Engineer: What is the target, and where does the binder sit?

Analyst: It is 5-carboxymethyl-2-hydroxymuconate isomerase from Roseobacteraceae. The site spans helices and adjoining loops, mixing nonpolar patches with acidic side chains. All structures and outcomes here come from computational prediction, not measurement.

Engineer: The target sequence is: MPHLTLEHSAPLAESHDLQALCQALFDSLAALPEVPNPSSLKIRTIPCPVWVIGSEPSSFVHGTLLALPGRTDAQKAAMTAAVISTLSEFLPDVGSLSVNFGVLDAAYDKRTL

The starting minibinder, 85 residues long, is: ASERSRRRREAYLAMAPQSLRRARSYLRKYRYYAAHGGPPERIRSYKRAVPHYRRLARAHRQYYREQLAADAADDGGGHHHHDLD

Predicted starting complex, target first:
């Protein structure tokens, strides 16, 4: 059920293979014991055509990782660490990389074919 | 518990060769674009994907070994001497 959304400065989509990046993030998270059901992972990008950040280079990726309650702080940190490590490895020249863990409400519904 | 553990072990075993196949796929992609041209950042990303997936394959094999050892410790504590323990 974890969702990872990557908001990013729009030019990144032209200079990088974002599909390959999403696959690497999927595979990194799927390898973790903290993600017992990798088939429920959903990862996507959202380009931001307009942005300002306070540092240079003026480019960024911010990840929002959402999952249901039940993980400890250490488990959440392991997941965000895997995300930031993968982003850093694939995007060494991007000016700002960050990820936050958010806990979904238990009132969460899905349907899968 | 032993069925759940077996499923987890089998998942780790499957992930390792998948990660190695991805590493080989990215190595071929890197070689193609290095020879024919492409955006430099994209070429670097393909090159970096190779060691990334090799590390994941090693991690999967390590998790498998750790889970196998944990399951053997549980089995050794009860199964072989079940009637006498």
């Amino acid at each position: 059920m974890p969702h990872l959304t990557l908001e990013h400065s729009a030019p990144l989509a032209e200079s990088h293979d974002l599909q390959a990046l999403c696959q690497a993030l999927f595979d990194s998270l799927a390898a973790l014991p903290e993600v017992p059901n990798p088939s429920s992972l959903k990862i996507r990008t959202i380009p931001c055509p307009v942005w300002v950040i306070g540092s240079e280079p003026s480019s960024f990726v911010h990840g929002t990782l959402l999952a249901l309650p039940g993980r400890t702080d250490a488990q959440k940190a392991a997941m965000t660490a895997a995300v930031i490590s993968t982003l850093s490895e694939f995007l060494p020249d991007v000016g700002s990389l960050s990820v936050n863990f958010g806990v979904l409400d238990a009132a969460y519904d899905k349907r899968t074919l | 518990a032993s069925e759940r553990s077996r499923r987890r072990r089998e998942a780790y075993l499957a992930m390792a060769p998948q990660s190695l196949r991805r590493a080989r796929s990215y190595l071929r992609k890197y070689r193609y674009y290095a020879a024919h041209g492409g955006p430099p950042e994209r070429i670097r990303s393909y090159k970096r994907a190779v060691p990334h997936y090799r590390r994941l394959a090693r991690a999967h094999r390590q998790y498998y070994r750790e889970q196998l050892a944990a399951d053997a410790a549980d089995d050794g504590g009860g199964h072989h001497h079940h009637d006498l323990d």

Each design is compared with the reference, the best so far, initially this sequence. What does R42E do?

Analyst: Predicted affinity is lower. R42, in the binder's second helix, hydrogen bonds to the backbone of target E14 and H16 and lies against D17. With glutamate, the binder cannot be placed reliably. A negative charge probably suits this acidic loop region poorly.

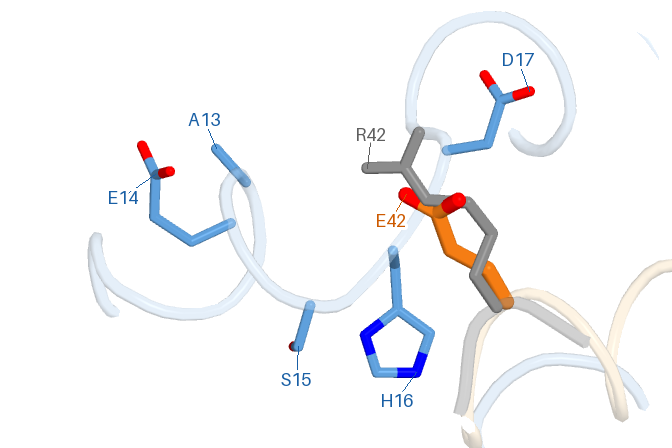
R42E beside target E14, H16 and D17, with the old side chain gray, the new one orange and target residues blue. Dashes in these pictures mark polar contacts in a single prediction; the text follows the consensus of the predictions, so the two can differ.

Engineer: What about E41N/R55N?

Analyst: It ranks about the same. Both sit in the second helix. N41 keeps the contact with target H16, while N55 gives up a salt bridge to target E89. Elsewhere, binder M15 loses target A30, and D85 in the binder's tail gains a salt bridge to target R71, so losses and gains may offset.

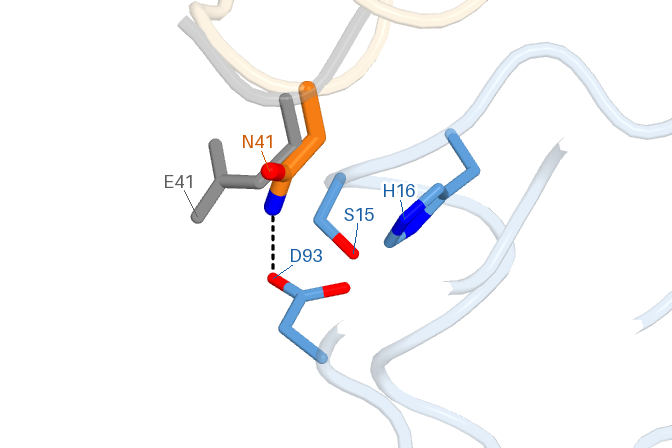
E41N with target S15, H16 and D93.

Engineer: And A73E?

Analyst: Predicted affinity is essentially unchanged. Neither side chain, far along the second helix, makes a lasting target contact, though binder L84 picks up target E34.

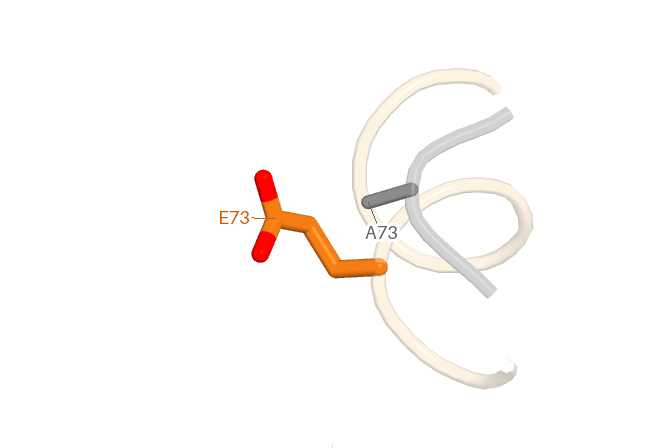
A73E, with no target residue near enough to draw.

Engineer: How does E41S fare?

Analyst: It ranks level with the reference. Serine touches target H16 as glutamate does, and the bridge from binder D85 to target R71 appears again. The charge at 41 seems dispensable.

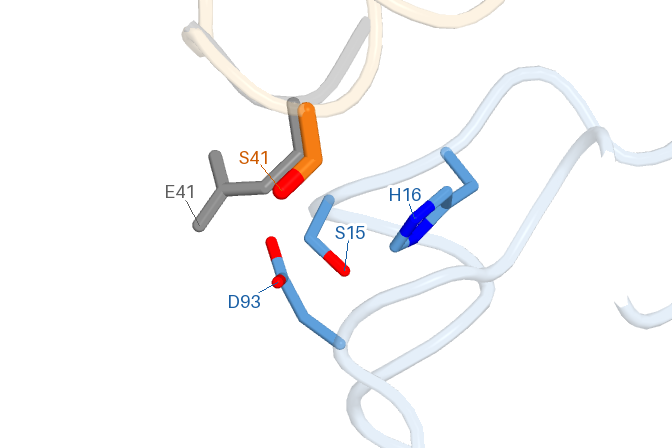
E41S with target S15, H16 and D93.

Engineer: What happens with R22T/H52K?

Analyst: It ranks far worse. R22, in the first helix, forms a salt bridge with target D27. H52, in the second, hydrogen bonds to target S28 and E89 and rests against T86 and F90. The variant has no dependable placement. Threonine cannot keep the bridge, and lysine may fit poorly beside F90, but their effects cannot be separated.

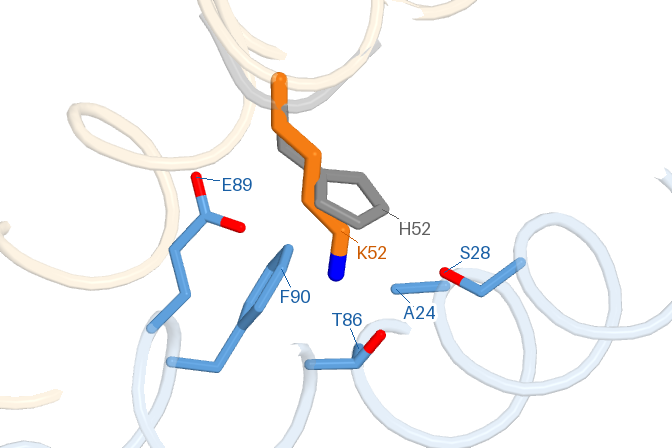
H52K laid onto the reference pose, among target S28, T86, E89 and F90.

Engineer: And Y26R/A49I?

Analyst: Predicted affinity is much lower. Binder Y26 covers target A20, and binder A49 sits against target F90. The edits put charge at one nonpolar contact and bulk at the other. Either could be responsible, and the new binding geometry is uncertain.

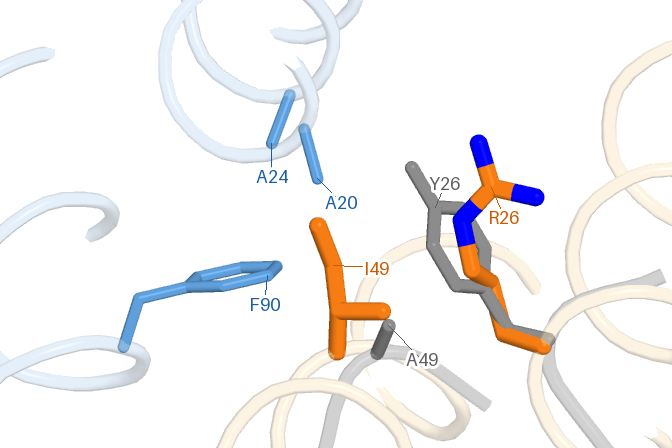
Y26R/A49I laid onto the reference pose, near target A20, A24 and F90.

Engineer: What does M15L do?

Analyst: It ranks worse. M15, in the first helix, leans on target A30. Leucine is also hydrophobic, yet gives no trustworthy complex, so shape may matter.

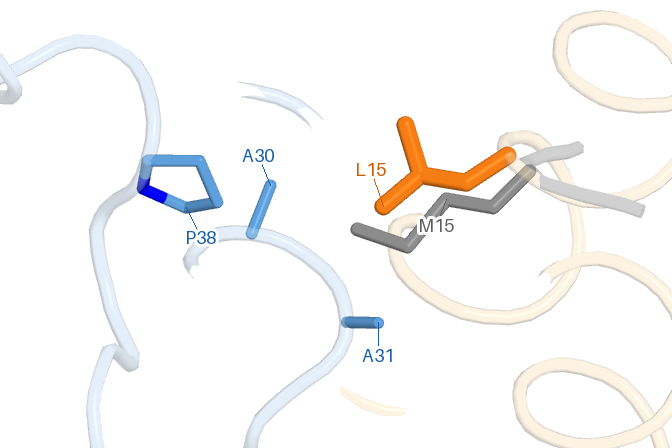
M15L near target A30, A31 and P38.

Engineer: And M15V?

Analyst: Predicted affinity is lower here too, and the placement is unclear. Leucine and valine are both branched and shorter, which suggests that methionine's flexible reach suits the contact with target A30.

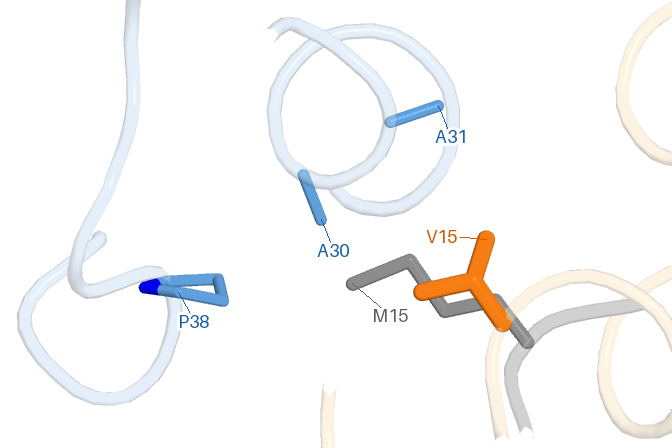
M15V near target A30, A31 and P38.

Engineer: How about R48W?

Analyst: That design ranks far worse. R48, in the second helix, hydrogen bonds to the backbone of target E89 and lies along P92. A rigid tryptophan ring probably cannot reproduce that arrangement, though there is no reliable pose to confirm it.

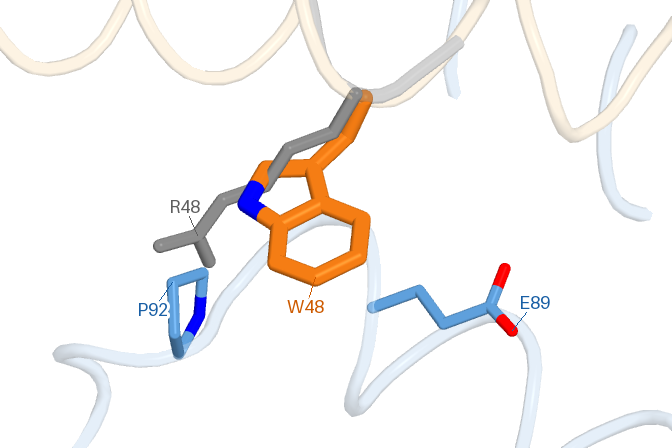
R48W beside target E89 and P92.

Engineer: What does E41G do?

Analyst: Predicted affinity is higher, and this becomes the reference. Glycine only grazes target S15 and H16, but binder P39 now meets S15, and binder D85 bridges to target R71. That bridge also appears with asparagine and serine, without benefit. More likely, removing the side chain lets the turn between the helices settle against the target.

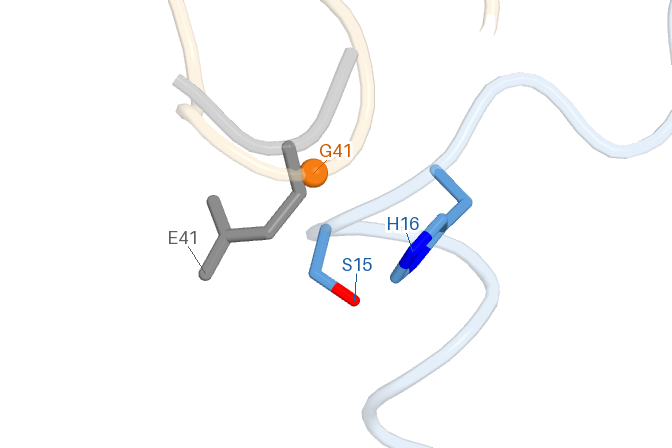
E41G beside target S15 and H16.

Engineer: With G41 in place, what about R8F/S45K?

Analyst: It ranks far worse. R8, in the first helix, only brushes target P33 and P36, while S45, in the second, hydrogen bonds to the backbone of target F90. No clear binding mode emerges. Lysine may be too long for serine's place, but phenylalanine could also contribute.

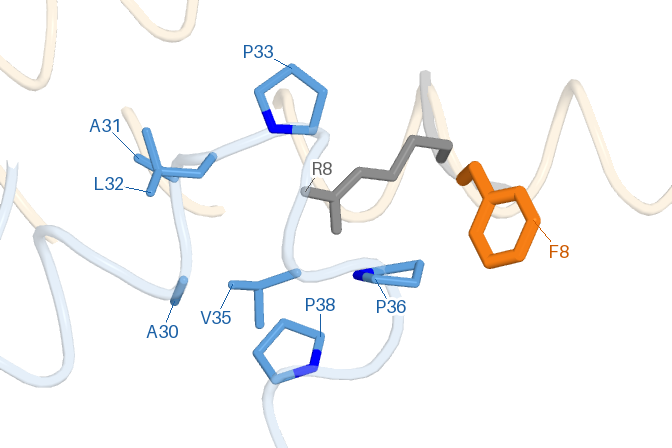
R8F laid onto the reference pose, near target P33, P36 and P38.

Engineer: And H52F?

Analyst: It ranks better and is carried forward. Phenylalanine gives up histidine's hydrogen bonds to target S28 and E89, keeps T86 and F90, and adds A24. This patch appears to reward nonpolar packing more than those polar bonds.

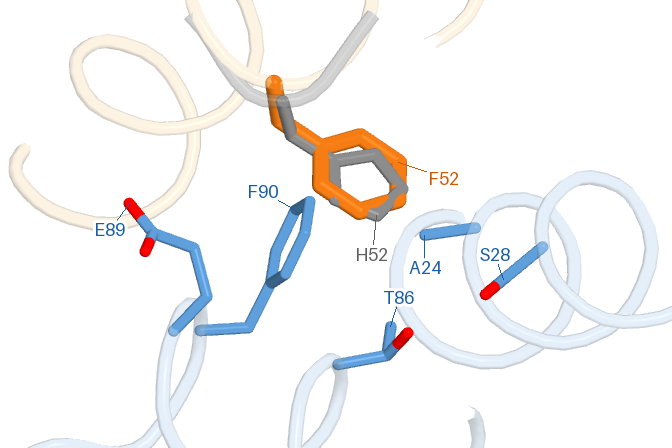
H52F among target A24, S28, T86, E89 and F90.

Engineer: How does R44V compare?

Analyst: Predicted affinity is about the same, so R44 stays. This second-helix position trades a salt bridge with target D93 for contact with P92, while binder R42 gains a bridge to target D17. The changes plausibly balance.

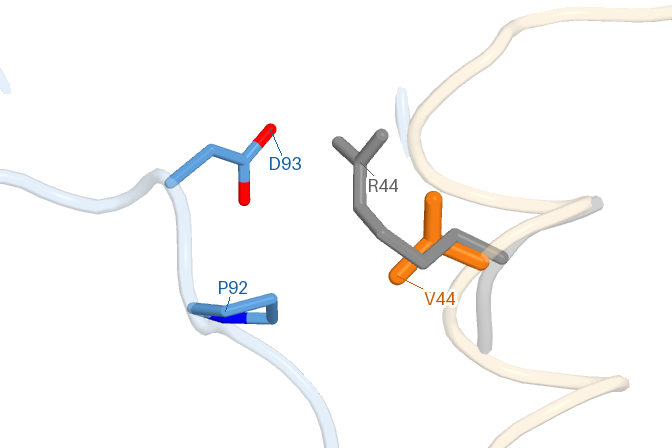
R44V beside target P92 and D93.

Engineer: What about F52V/L56N?

Analyst: Predicted affinity is far lower. In the reference, F52 contacts target A24, T86 and F90, and L56, a helical turn away, contacts target D27 and A31. The variant lacks a credible pose. Shrinking one side chain and making the other polar probably erodes this packing, with each edit's share unknown.

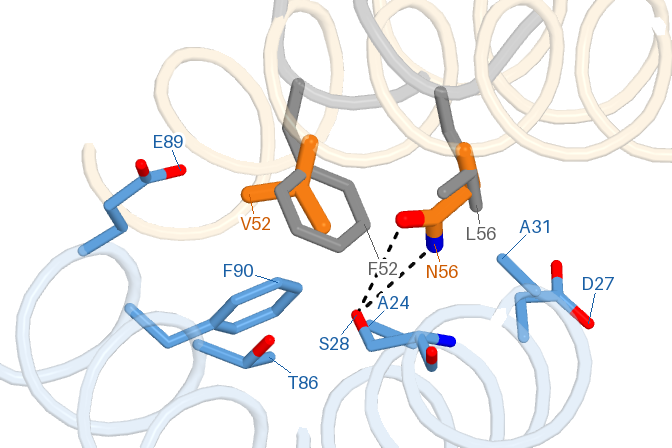
F52V/L56N with target A24, D27, A31, T86 and F90.

Engineer: And A49S/F52H?

Analyst: It ranks far worse. S49 still touches target F90, while H52 regains its bonds to target S28 and E89 but lacks the contacts with A24 and T86. Histidine alone already ranks below phenylalanine, and a hydroxyl beside F90 may add to the cost.

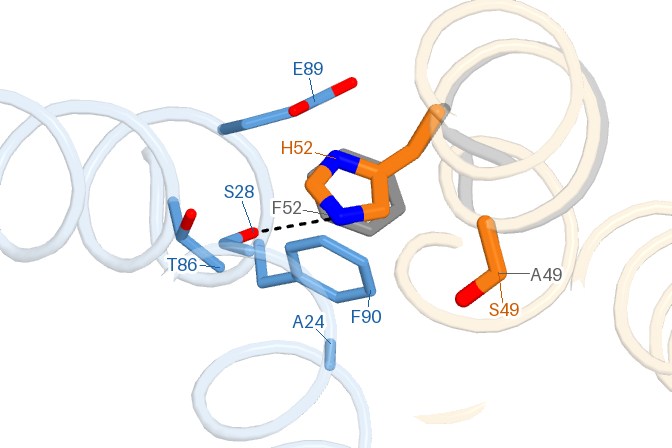
A49S/F52H with target A24, S28, T86, E89 and F90.

Engineer: What about F52H/L84H?

Analyst: Again, predicted affinity is much lower. H52 exchanges target A24 for its former hydrogen bonds. In the tail, H84 loses leucine's contacts with target P36, G70 and R71, and neighboring D85 loses hydrogen bonds to target L68 and R71. A loosened tail may compound the loss of phenylalanine, though L84H is not seen alone.

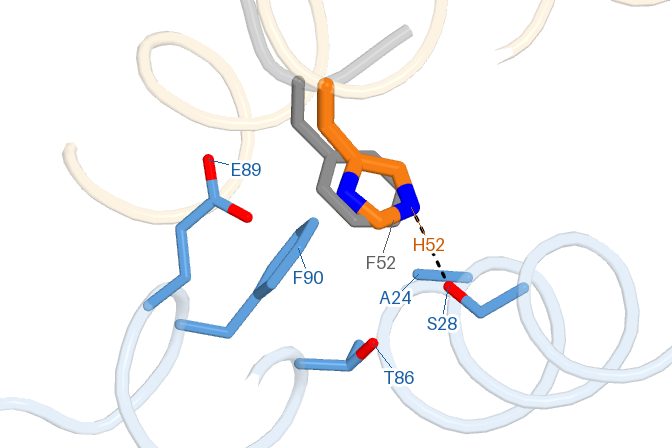
F52H among target A24, S28, T86, E89 and F90.

Engineer: How does A11E/R42M fare?

Analyst: It ranks better and becomes the reference. M42 keeps the backbone-to-backbone hydrogen bond with target S15 and rests on H16 instead of D17. In the first helix, E11 skims target P36 and P38, where alanine has no stable contact. Nearby, binder R8 and Y12 gain hydrogen bonds to the backbone of target A30 and A31, respectively. Either edit, or both, could account for the gain.

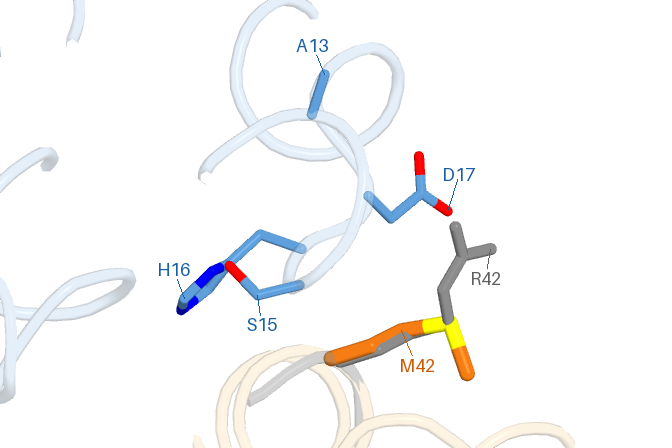
R42M beside target S15, H16 and D17.

Engineer: And M42N/S45K?

Analyst: It ranks far worse. The reference's M42 meets target S15 and H16, and its S45 bonds to the backbone of target F90, but the variant's position is unresolved. S45K now features in two large drops, which casts suspicion on lysine without isolating it.

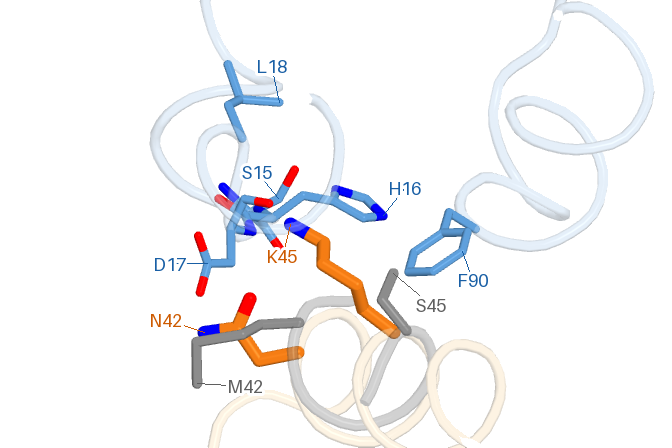
M42N/S45K laid onto the reference pose, near target S15, H16, D17 and F90.

Engineer: What does R8L do?

Analyst: Predicted affinity is lower. In this reference, R8 hydrogen bonds to the backbone of target A30, L32 and V35 and lies against P38. Leucine holds no persistent contact, and binder Y12 loses its bond to target A31. This loop apparently favors a long side chain that donates hydrogen bonds.

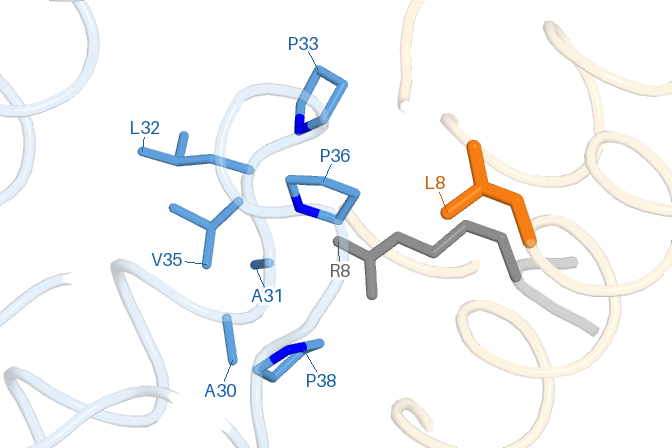
R8L near target A30, L32, V35 and P38.

Engineer: Which design is best overall?

Analyst: The one carrying A11E/E41G/R42M/H52F, which ranks far better than the start and has a confidently predicted interface. Its sequence is: ASERSRRRREEYLAMAPQSLRRARSYLRKYRYYAAHGGPPGMIRSYKRAVPFYRRLARAHRQYYREQLAADAADDGGGHHHHDLD

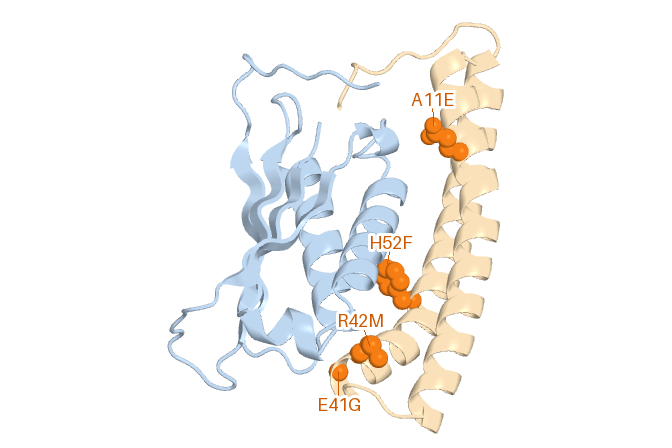
The whole complex, with the target pale blue, the binder pale orange and the side chains changed by A11E/E41G/R42M/H52F as orange spheres.

Engineer: So what does this target want from a binder?

Analyst: The predictions favor a nonpolar center on the second helix, with phenylalanine at 52 against target A24, T86 and F90, probably flanked by a small A49 and a hydrophobic L56. Around it, they favor hydrogen bonds to the target's backbone from R8, R48 and probably S45. Binder R22 and Y53 engage target D27, and binder Y46 engages target D17, although none is tested alone.

Toward the edges, they prefer methionine at 15, glycine at 41, and E11 together with M42, while L84 may help hold the tail. Positions 44, 55 and 73 appear tolerant. They disfavor glutamate at 42, leucine or valine at 15, tryptophan at 48, leucine at 8 and histidine at 52. Less certainly, the paired edits argue against lysine at 45, a bulky or polar residue at 49, and a small or charged one at 52.